# Covering a greasy helical surface on an ArsR regulator

How do you cover a broad patch of leucines, isoleucines and phenylalanines when charged side chains lie all around it? That was the problem posed by this site on an ArsR family transcriptional regulator from Treponema, approached here with a 94-residue helical minibinder. Every structure and binding outcome below was computed, and none was measured.

Target sequence: MSNKIDPVKLEQAQYEFKVCVPIFIALGDTTRQKICLDLAAAGTEGINVADLSGKTILSRPAISHHLKVLKDCGIVEPIKKGTQIFYRLRLKDSLVPMKKLIDTVEEILSEENSAEEP

Starting binder: DEEEESDEEKAEELKEIRDYIIPIPAYLLVILLKQYLPEDPDDDEEELYEKFKKKIKKMSGKKFRKFFDRLVEILGSDDPEEILKELLKELDED

Predicted complex (target, then binder):
Amino acid sequence: MSNKIDPVKLEQAQYEFKVCVPIFIALGDTTRQKICLDLAAAGTEGINVADLSGKTILSRPAISHHLKVLKDCGIVEPIKKGTQIFYRLRLKDSLVPMKKLIDTVEEILSEENSAEEP
Amino acid sequence: DEEEESDEEKAEELKEIRDYIIPIPAYLLVILLKQYLPEDPDDDEEELYEKFKKKIKKMSGKKFRKFFDRLVEILGSDDPEEILKELLKELDED
């Protein structure tokens, strides 16, 4: 490899990675992973904390704490249904910064490969 | 040489960043399977996750970008089940 990795693009990847860190932390917890699977099964209608508590050994306050972490990073969203709050997956907002990071990283790696083309 | 070490350090950092990235789309695929293809769910989510992680790690950069674009497409699609089935077929191809 005679080509250098562009330090400006590398710094951009580092910045975009830092933007994604809350998503990595939120989804790196096995309990939050399980909650997301339960939310996926509930679909677009969502599920409230009471019904989630029936699917796990966690107390309602513990489930609410995990949902807040997921909500704060955009992975789930609350839906008000009368006097109750339901939660459902909102993955699109979480994927935007991930796509930016992936594009930056793979552009750098693609430049390295194209140097071997001829 | 100082330039070669600098490039090796940068390449290592990119690999570390990629290693942090790969678990997320693998896990998202498990989530999407449960949401859109519940008729034939694999109850062993950890086994599916590890399978997908290994498959994604082996992807070329071009294939990985296309794969991730397809994941994003599912979220806005009128037919997410079809896109997801296509992704699963692509993952099973060597």

In the starting model, the binder's long first helix ran across the target, while its third helix lay against the stretch from target Leu91 to Glu106. A script chose the substitutions, applying each set to the best design so far.

## Along the first helix

Versus the starting design, Glu3Trp + Asp7Leu + Ile31Met + Gly61His was predicted to bind far worse. Binder Asp7 had rested against target Lys4 and binder Ile31 against target Cys36, while the other two positions made little or no contact. The variant could not be placed reliably on the target, so the cause stayed unclear, and it was dropped.

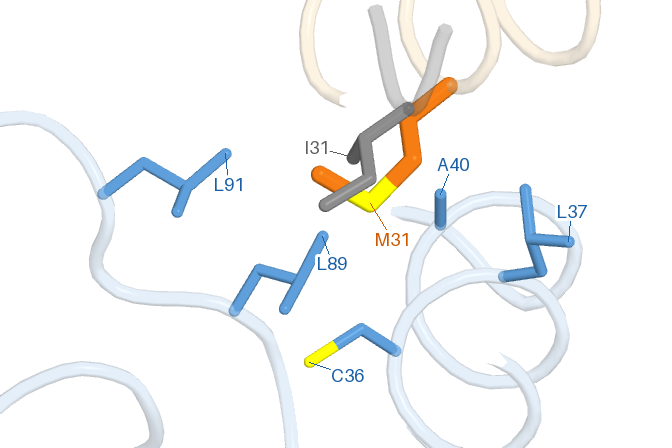
Ile31Met near target Cys36, Leu89 and Leu91, with the old side chain in gray, the new one in orange and target residues in blue. In every panel, a dashed line is a polar contact in that particular model; the text follows the consensus of the predictions, so the two can differ.

The Glu13Phe + Ile17Ala + Ile21Val + Pro23Glu substitutions left predicted affinity about the same. Binder Phe13 traded a hydrogen bond to target Gln14 for packing along Leu10, Ala13, Gln14 and Phe17. Binder Ala17 lost target Leu101, Val21 added target Met98, and position 23 stayed off the interface. Gains and losses may have cancelled, and the starting design remained the reference.

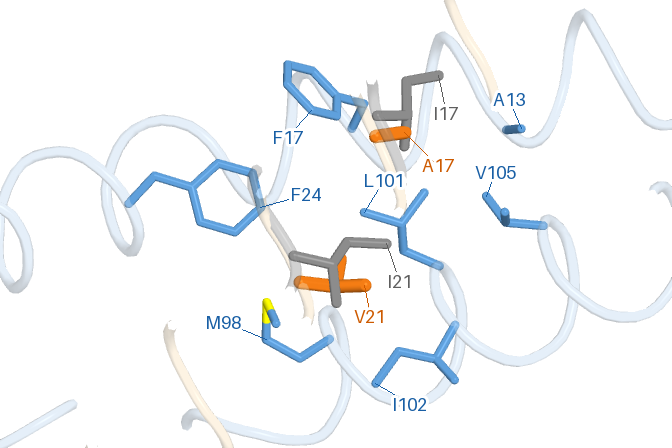
Ile21Val and Ile17Ala beside target Phe17, Phe24, Met98, Leu101 and Ile102.

Consider Glu2Ala + Tyr27Trp, which greatly improved predicted binding. Position 2 made no lasting contact before or after, which pointed to the tryptophan without isolating it. Binder Tyr27 had hydrogen-bonded to the backbone of target Gln33 and lain against Gln33 and Leu37, whereas Trp27 kept only the Gln33 packing in this model. A broader ring may cover that surface better, but the contacts did not explain so large a gain. Both substitutions were carried forward.

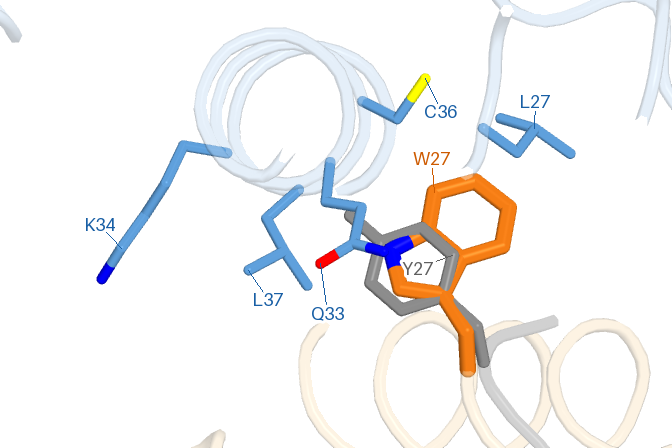
Tyr27Trp beside target Gln33, Cys36 and Leu37.

## The third helix and its neighbours

Leu28Ile + Ile31Met + Phe68Met + Asp69Ala made the design a stronger binder in the prediction. Binder Ile28 reached target Leu95 as well as Leu91, and Met31 stayed on target Cys36. Binder Met68 held target Met98 and Lys99 but gave up the phenylalanine's contacts with Leu95 and Ile102, while Ala69 lost the salt bridge to target Lys99.

Elsewhere, binder Ile21, Leu71 and Val72 gained target Phe24, Leu95 and Val96 respectively, and some packing on target Ile5 and Glu106 disappeared. The helices may have settled more snugly onto the hydrophobic centre. All four substitutions were kept, though none could be credited alone.

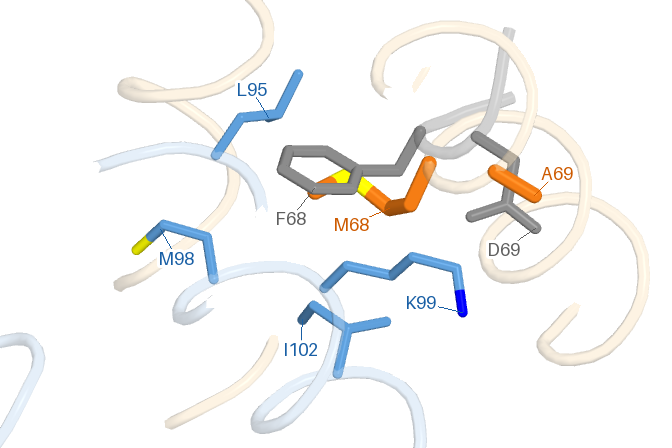
Phe68Met and Asp69Ala opposite target Leu95, Met98, Lys99 and Ile102.

With Trp27Asn + Val72Ile swapped in, the design ended up a far weaker predicted binder, with no dependable pose. In the best design so far, Trp27 covered target Gln33 and Leu37, and Val72 fitted against target Leu95, Val96 and Lys99. Replacing a large ring with a small polar amide was a plausible cause, although isoleucine could also have crowded its site. Neither was kept.

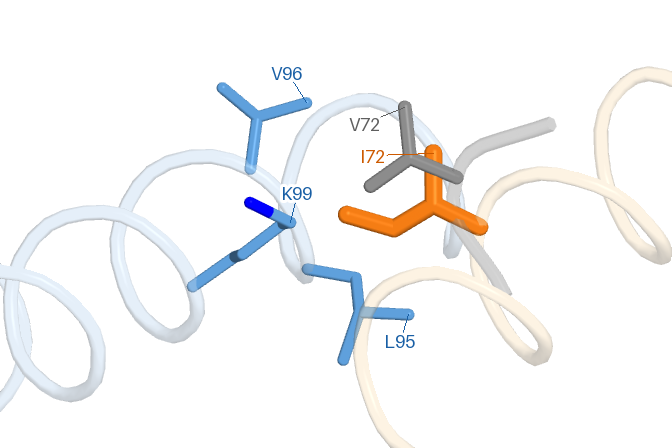
Val72Ile beside target Leu95, Val96 and Lys99.

Gln35Lys + Arg65Ser sharply weakened modelled binding and was discarded. Binder Gln35 had touched target Ala40, and Arg65 had formed salt bridges with target Asp103 and Glu107. Serine has neither the reach nor the charge to serve that acidic patch, a likely cost, though the new pose was too uncertain to confirm it.

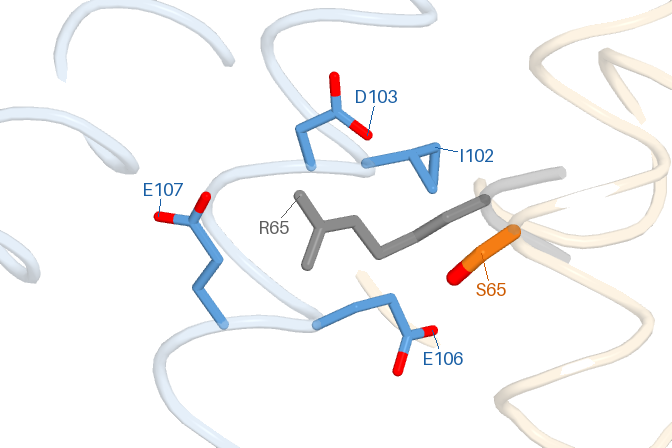
Arg65Ser, laid onto the earlier design's pose, near target Asp103, Glu106 and Glu107.

Versus the best design so far, Gly76Glu was predicted to bind worse. The glycine had made no lasting contact, while the glutamate lay against target Lys92 and formed a salt bridge with it. Exposed ion pairs often earn little in water, and glycine may have suited the local backbone better, but the contacts alone did not explain the loss. Glycine stayed.

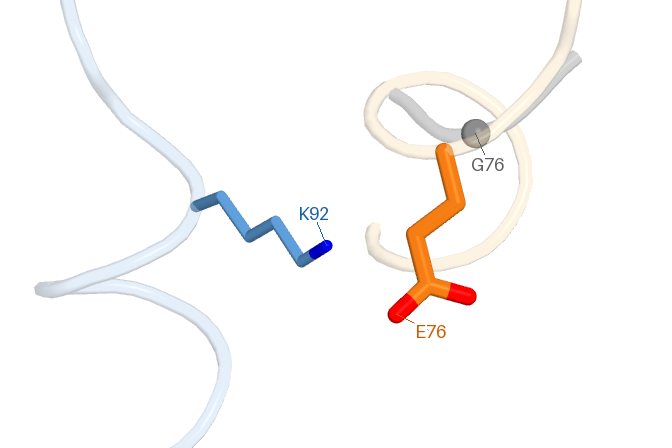
Gly76Glu next to target Lys92.

## The middle and far end of the first helix

The Lys10Gln + Lys34Leu substitutions severely compromised predicted affinity and were set aside. Binder Lys10 had lain on target Ile5 and Leu10, and binder Lys34 across target Leu37, Ala40 and Ala41. Lysine can pack with its long hydrocarbon stem while leaving its charge in water. The shorter replacements may have failed at that job, but there was no trustworthy pose to inspect.

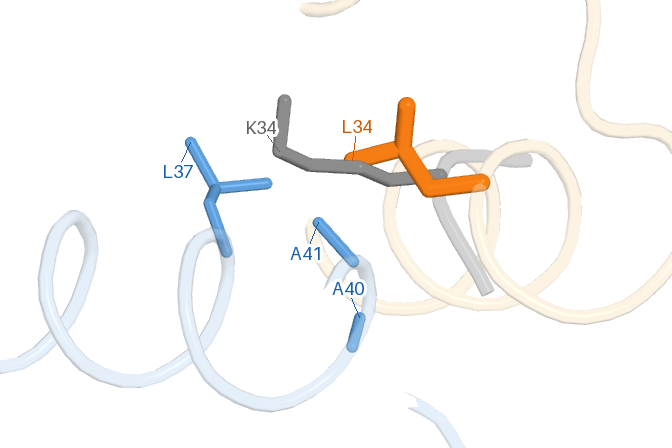
Lys34Leu opposite target Leu37, Ala40 and Ala41.

Take Lys34Gln, which worsened predicted binding on its own. Glutamine only grazed target Leu37, Ala40 and Ala41, where lysine had packed, and a new hydrogen bond from binder Trp27 to target Gln33 apparently did not compensate. This step supported the idea that the lysine's stem did useful work, and lysine was retained.

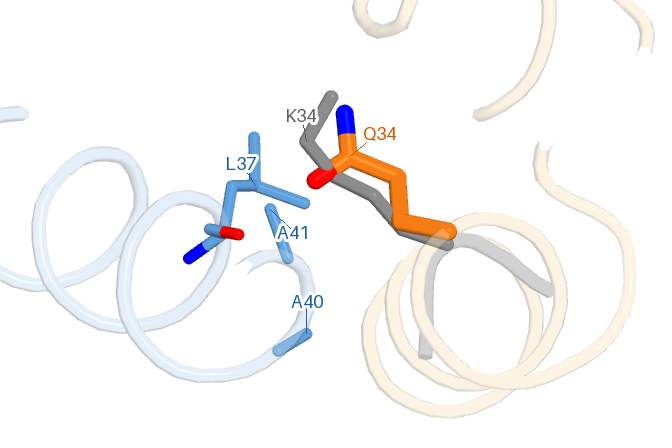
Lys34Gln opposite target Leu37, Ala40 and Ala41.

Ile21Val left the design a stronger predicted binder and was carried forward. The smaller side chain kept target Phe24 and Ile102 but let go of Met98 and Leu101, while farther along the helix binder Val30 gained target Leu37. Trimming one carbon may have let the helix seat better. The same substitution had appeared in an earlier, neutral set, where its companions or the different background may have masked its effect.

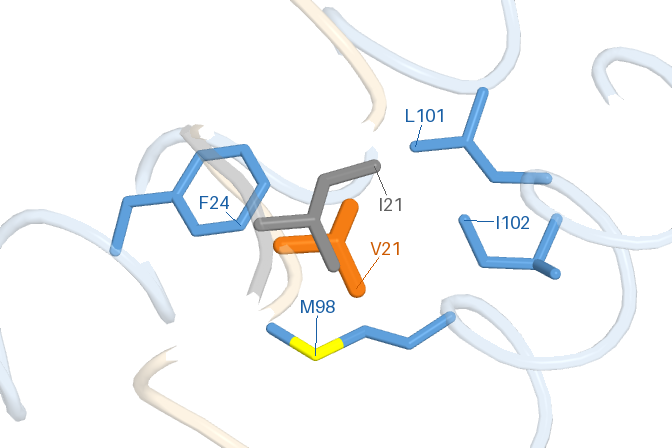
Ile21Val among target Phe24, Met98, Leu101 and Ile102.

## Facing the target's C-terminal helix

Swapping in Val30Leu + Phe64His + Arg65His + Leu75Val gave a far weaker binder in the prediction, with no settled placement. Binder Val30 had touched target Leu37, Phe64 target Ile102, and Leu75 target Leu91, Lys92 and Leu95. Histidine is more polar than phenylalanine and, being mostly uncharged, would poorly replace the salt bridge from binder Arg65 to target Asp103. Any of the four could have contributed, and all were dropped.

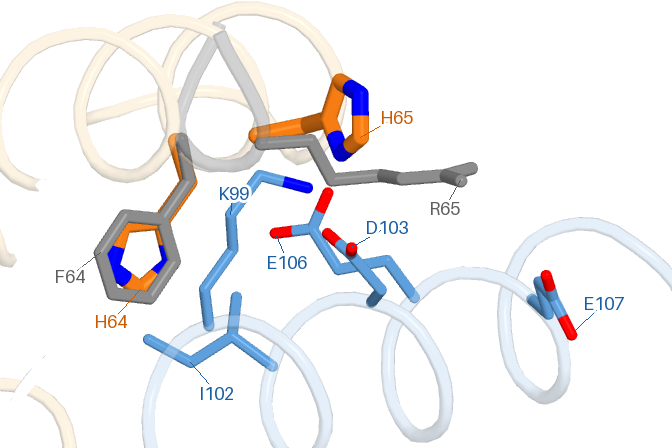
Arg65His and Phe64His near target Ile102, Asp103, Glu106 and Glu107.

Lys10Pro + Leu14Ala + Tyr20Arg + Ala69Val greatly weakened computed binding, left the pose unresolved and was rejected. Binder Leu14 had nestled among target Leu10, Val105, Ile108 and Leu109, a space alanine could hardly fill. Binder Tyr20 had lain on target Phe17 and Phe24, where arginine would bring a charge. Proline also tends to break helices, so there were several plausible causes.

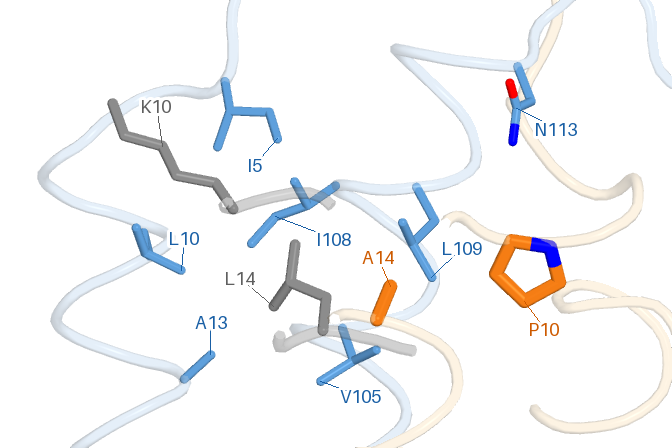
Leu14Ala and Lys10Pro, laid onto the earlier design's pose, near target Ile5, Leu10, Val105 and Ile108.

Against the best design so far, Ala11Ser + Leu14Tyr + Arg18Glu + Lys34Arg was expected to bind far worse and was not kept. Tyrosine may have been too bulky and polar for the niche around binder Leu14. Reversing the charge of binder Arg18 would also turn its salt bridge with target Glu106 into a repulsion. Without a reliable pose, both remained inferences.

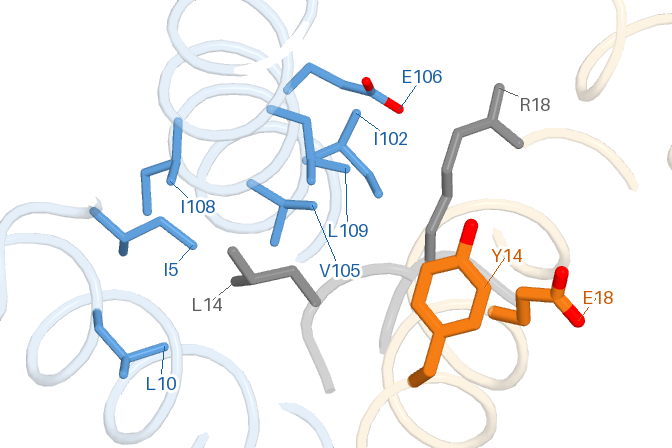
Leu14Tyr and Arg18Glu, laid onto the earlier design's pose, near target Leu10, Val105, Glu106 and Leu109.

## Around the target's central leucines and isoleucines

The Ala11Val + Ile17Ala + Gln35Arg + Leu75Val substitutions cut predicted affinity steeply. Binder Val11 reached target Glu112, Arg35 moved from target Ala40 to Gly43, and Val75 kept the leucine's partners, but Ala17 again lost target Leu101. The whole binder shifted, parting its Asp7 from target Lys4 and breaking the hydrogen bond from its Glu13 to target Gln14. Ile17Ala had been tolerated in other company, so the shift may have mattered more than any single contact. The set was discarded.

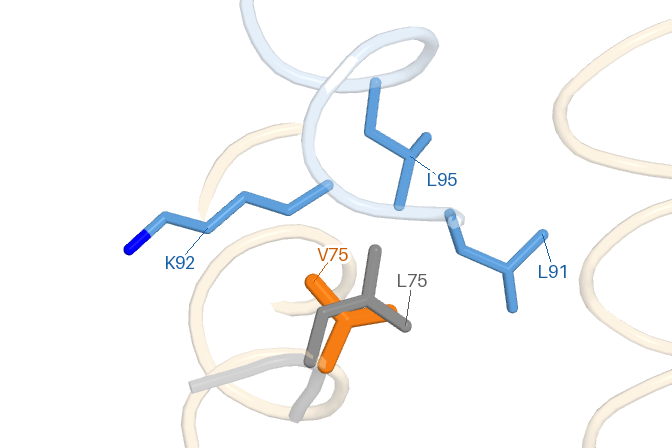
Leu75Val beside target Leu91, Lys92 and Leu95.

Consider Phe64Met + Gly76Glu, which made modelled binding much worse. Binder Met64 still touched target Ile102, and Glu76 again paired with target Lys92, so the contacts offered little explanation. Gly76Glu alone had cost less in an earlier background, suggesting that the aromatic ring supplied something methionine did not. Neither was adopted.

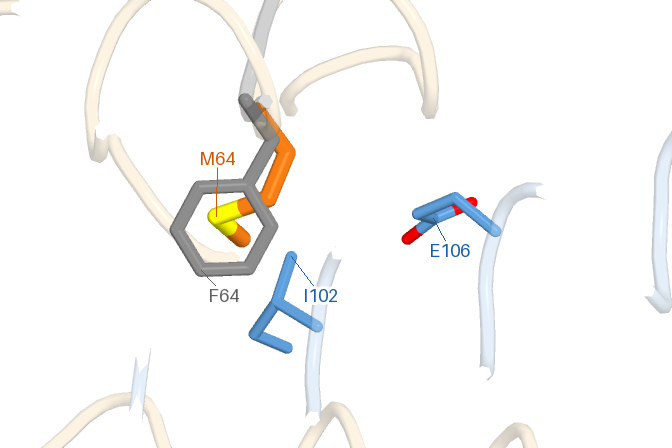
Phe64Met near target Ile102 and Glu106.

Leu14Arg + Met31Leu + Phe64Trp + Leu75Val left the design a far weaker predicted binder, with no credible placement, and was dropped. Arginine would put a charge into the greasy niche of binder Leu14. Binder Met31 had stretched to target Cys36, Leu89 and Leu91, a span that branched leucine might not match. These effects could not be separated from the size changes at positions 64 and 75.

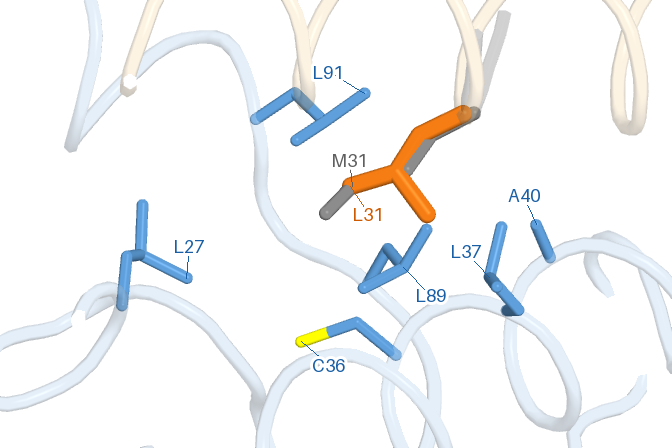
Met31Leu among target Cys36, Leu89 and Leu91.

## The whole interface

The best design overall carried Glu2Ala + Ile21Val + Tyr27Trp + Leu28Ile + Ile31Met + Phe68Met + Asp69Ala. It was predicted to bind far better than the start, with a confidently modelled interface.

Final binder: DAEEESDEEKAEELKEIRDYVIPIPAWILVMLLKQYLPEDPDDDEEELYEKFKKKIKKMSGKKFRKFMARLVEILGSDDPEEILKELLKELDED

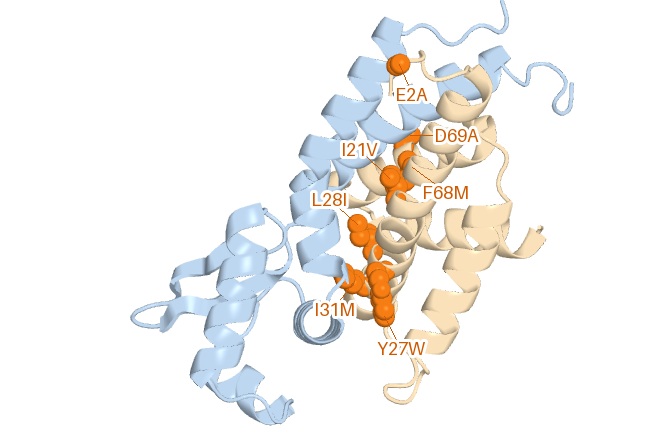
The final complex, with the target in pale blue, the binder in pale orange and side chains that differ from the start as orange spheres.

The predictions favor a continuous, carefully sized hydrophobic face. On the binder's first helix, that means leucine at 14 for the niche by target Val105, an aromatic ring at 20 for target Phe17 and Phe24, and a compact valine at 21. Tryptophan at 27, isoleucine at 28 and methionine at 31 extend that face, while the third helix adds Phe64, Met68, Val72 and Leu75. At the rim, the models favor a long lysine at 34 over target Leu37, and arginines at 18 and 65 facing target Glu106 and Asp103.

They disfavor charges or large size changes at binder position 14, a small polar residue at 27, loss of the rim arginines, and glutamate in place of Gly76, even though it adds a salt bridge. Only positions 21, 34 and 76 were tested alone, so the other preferences are inferred from contacts and grouped substitutions.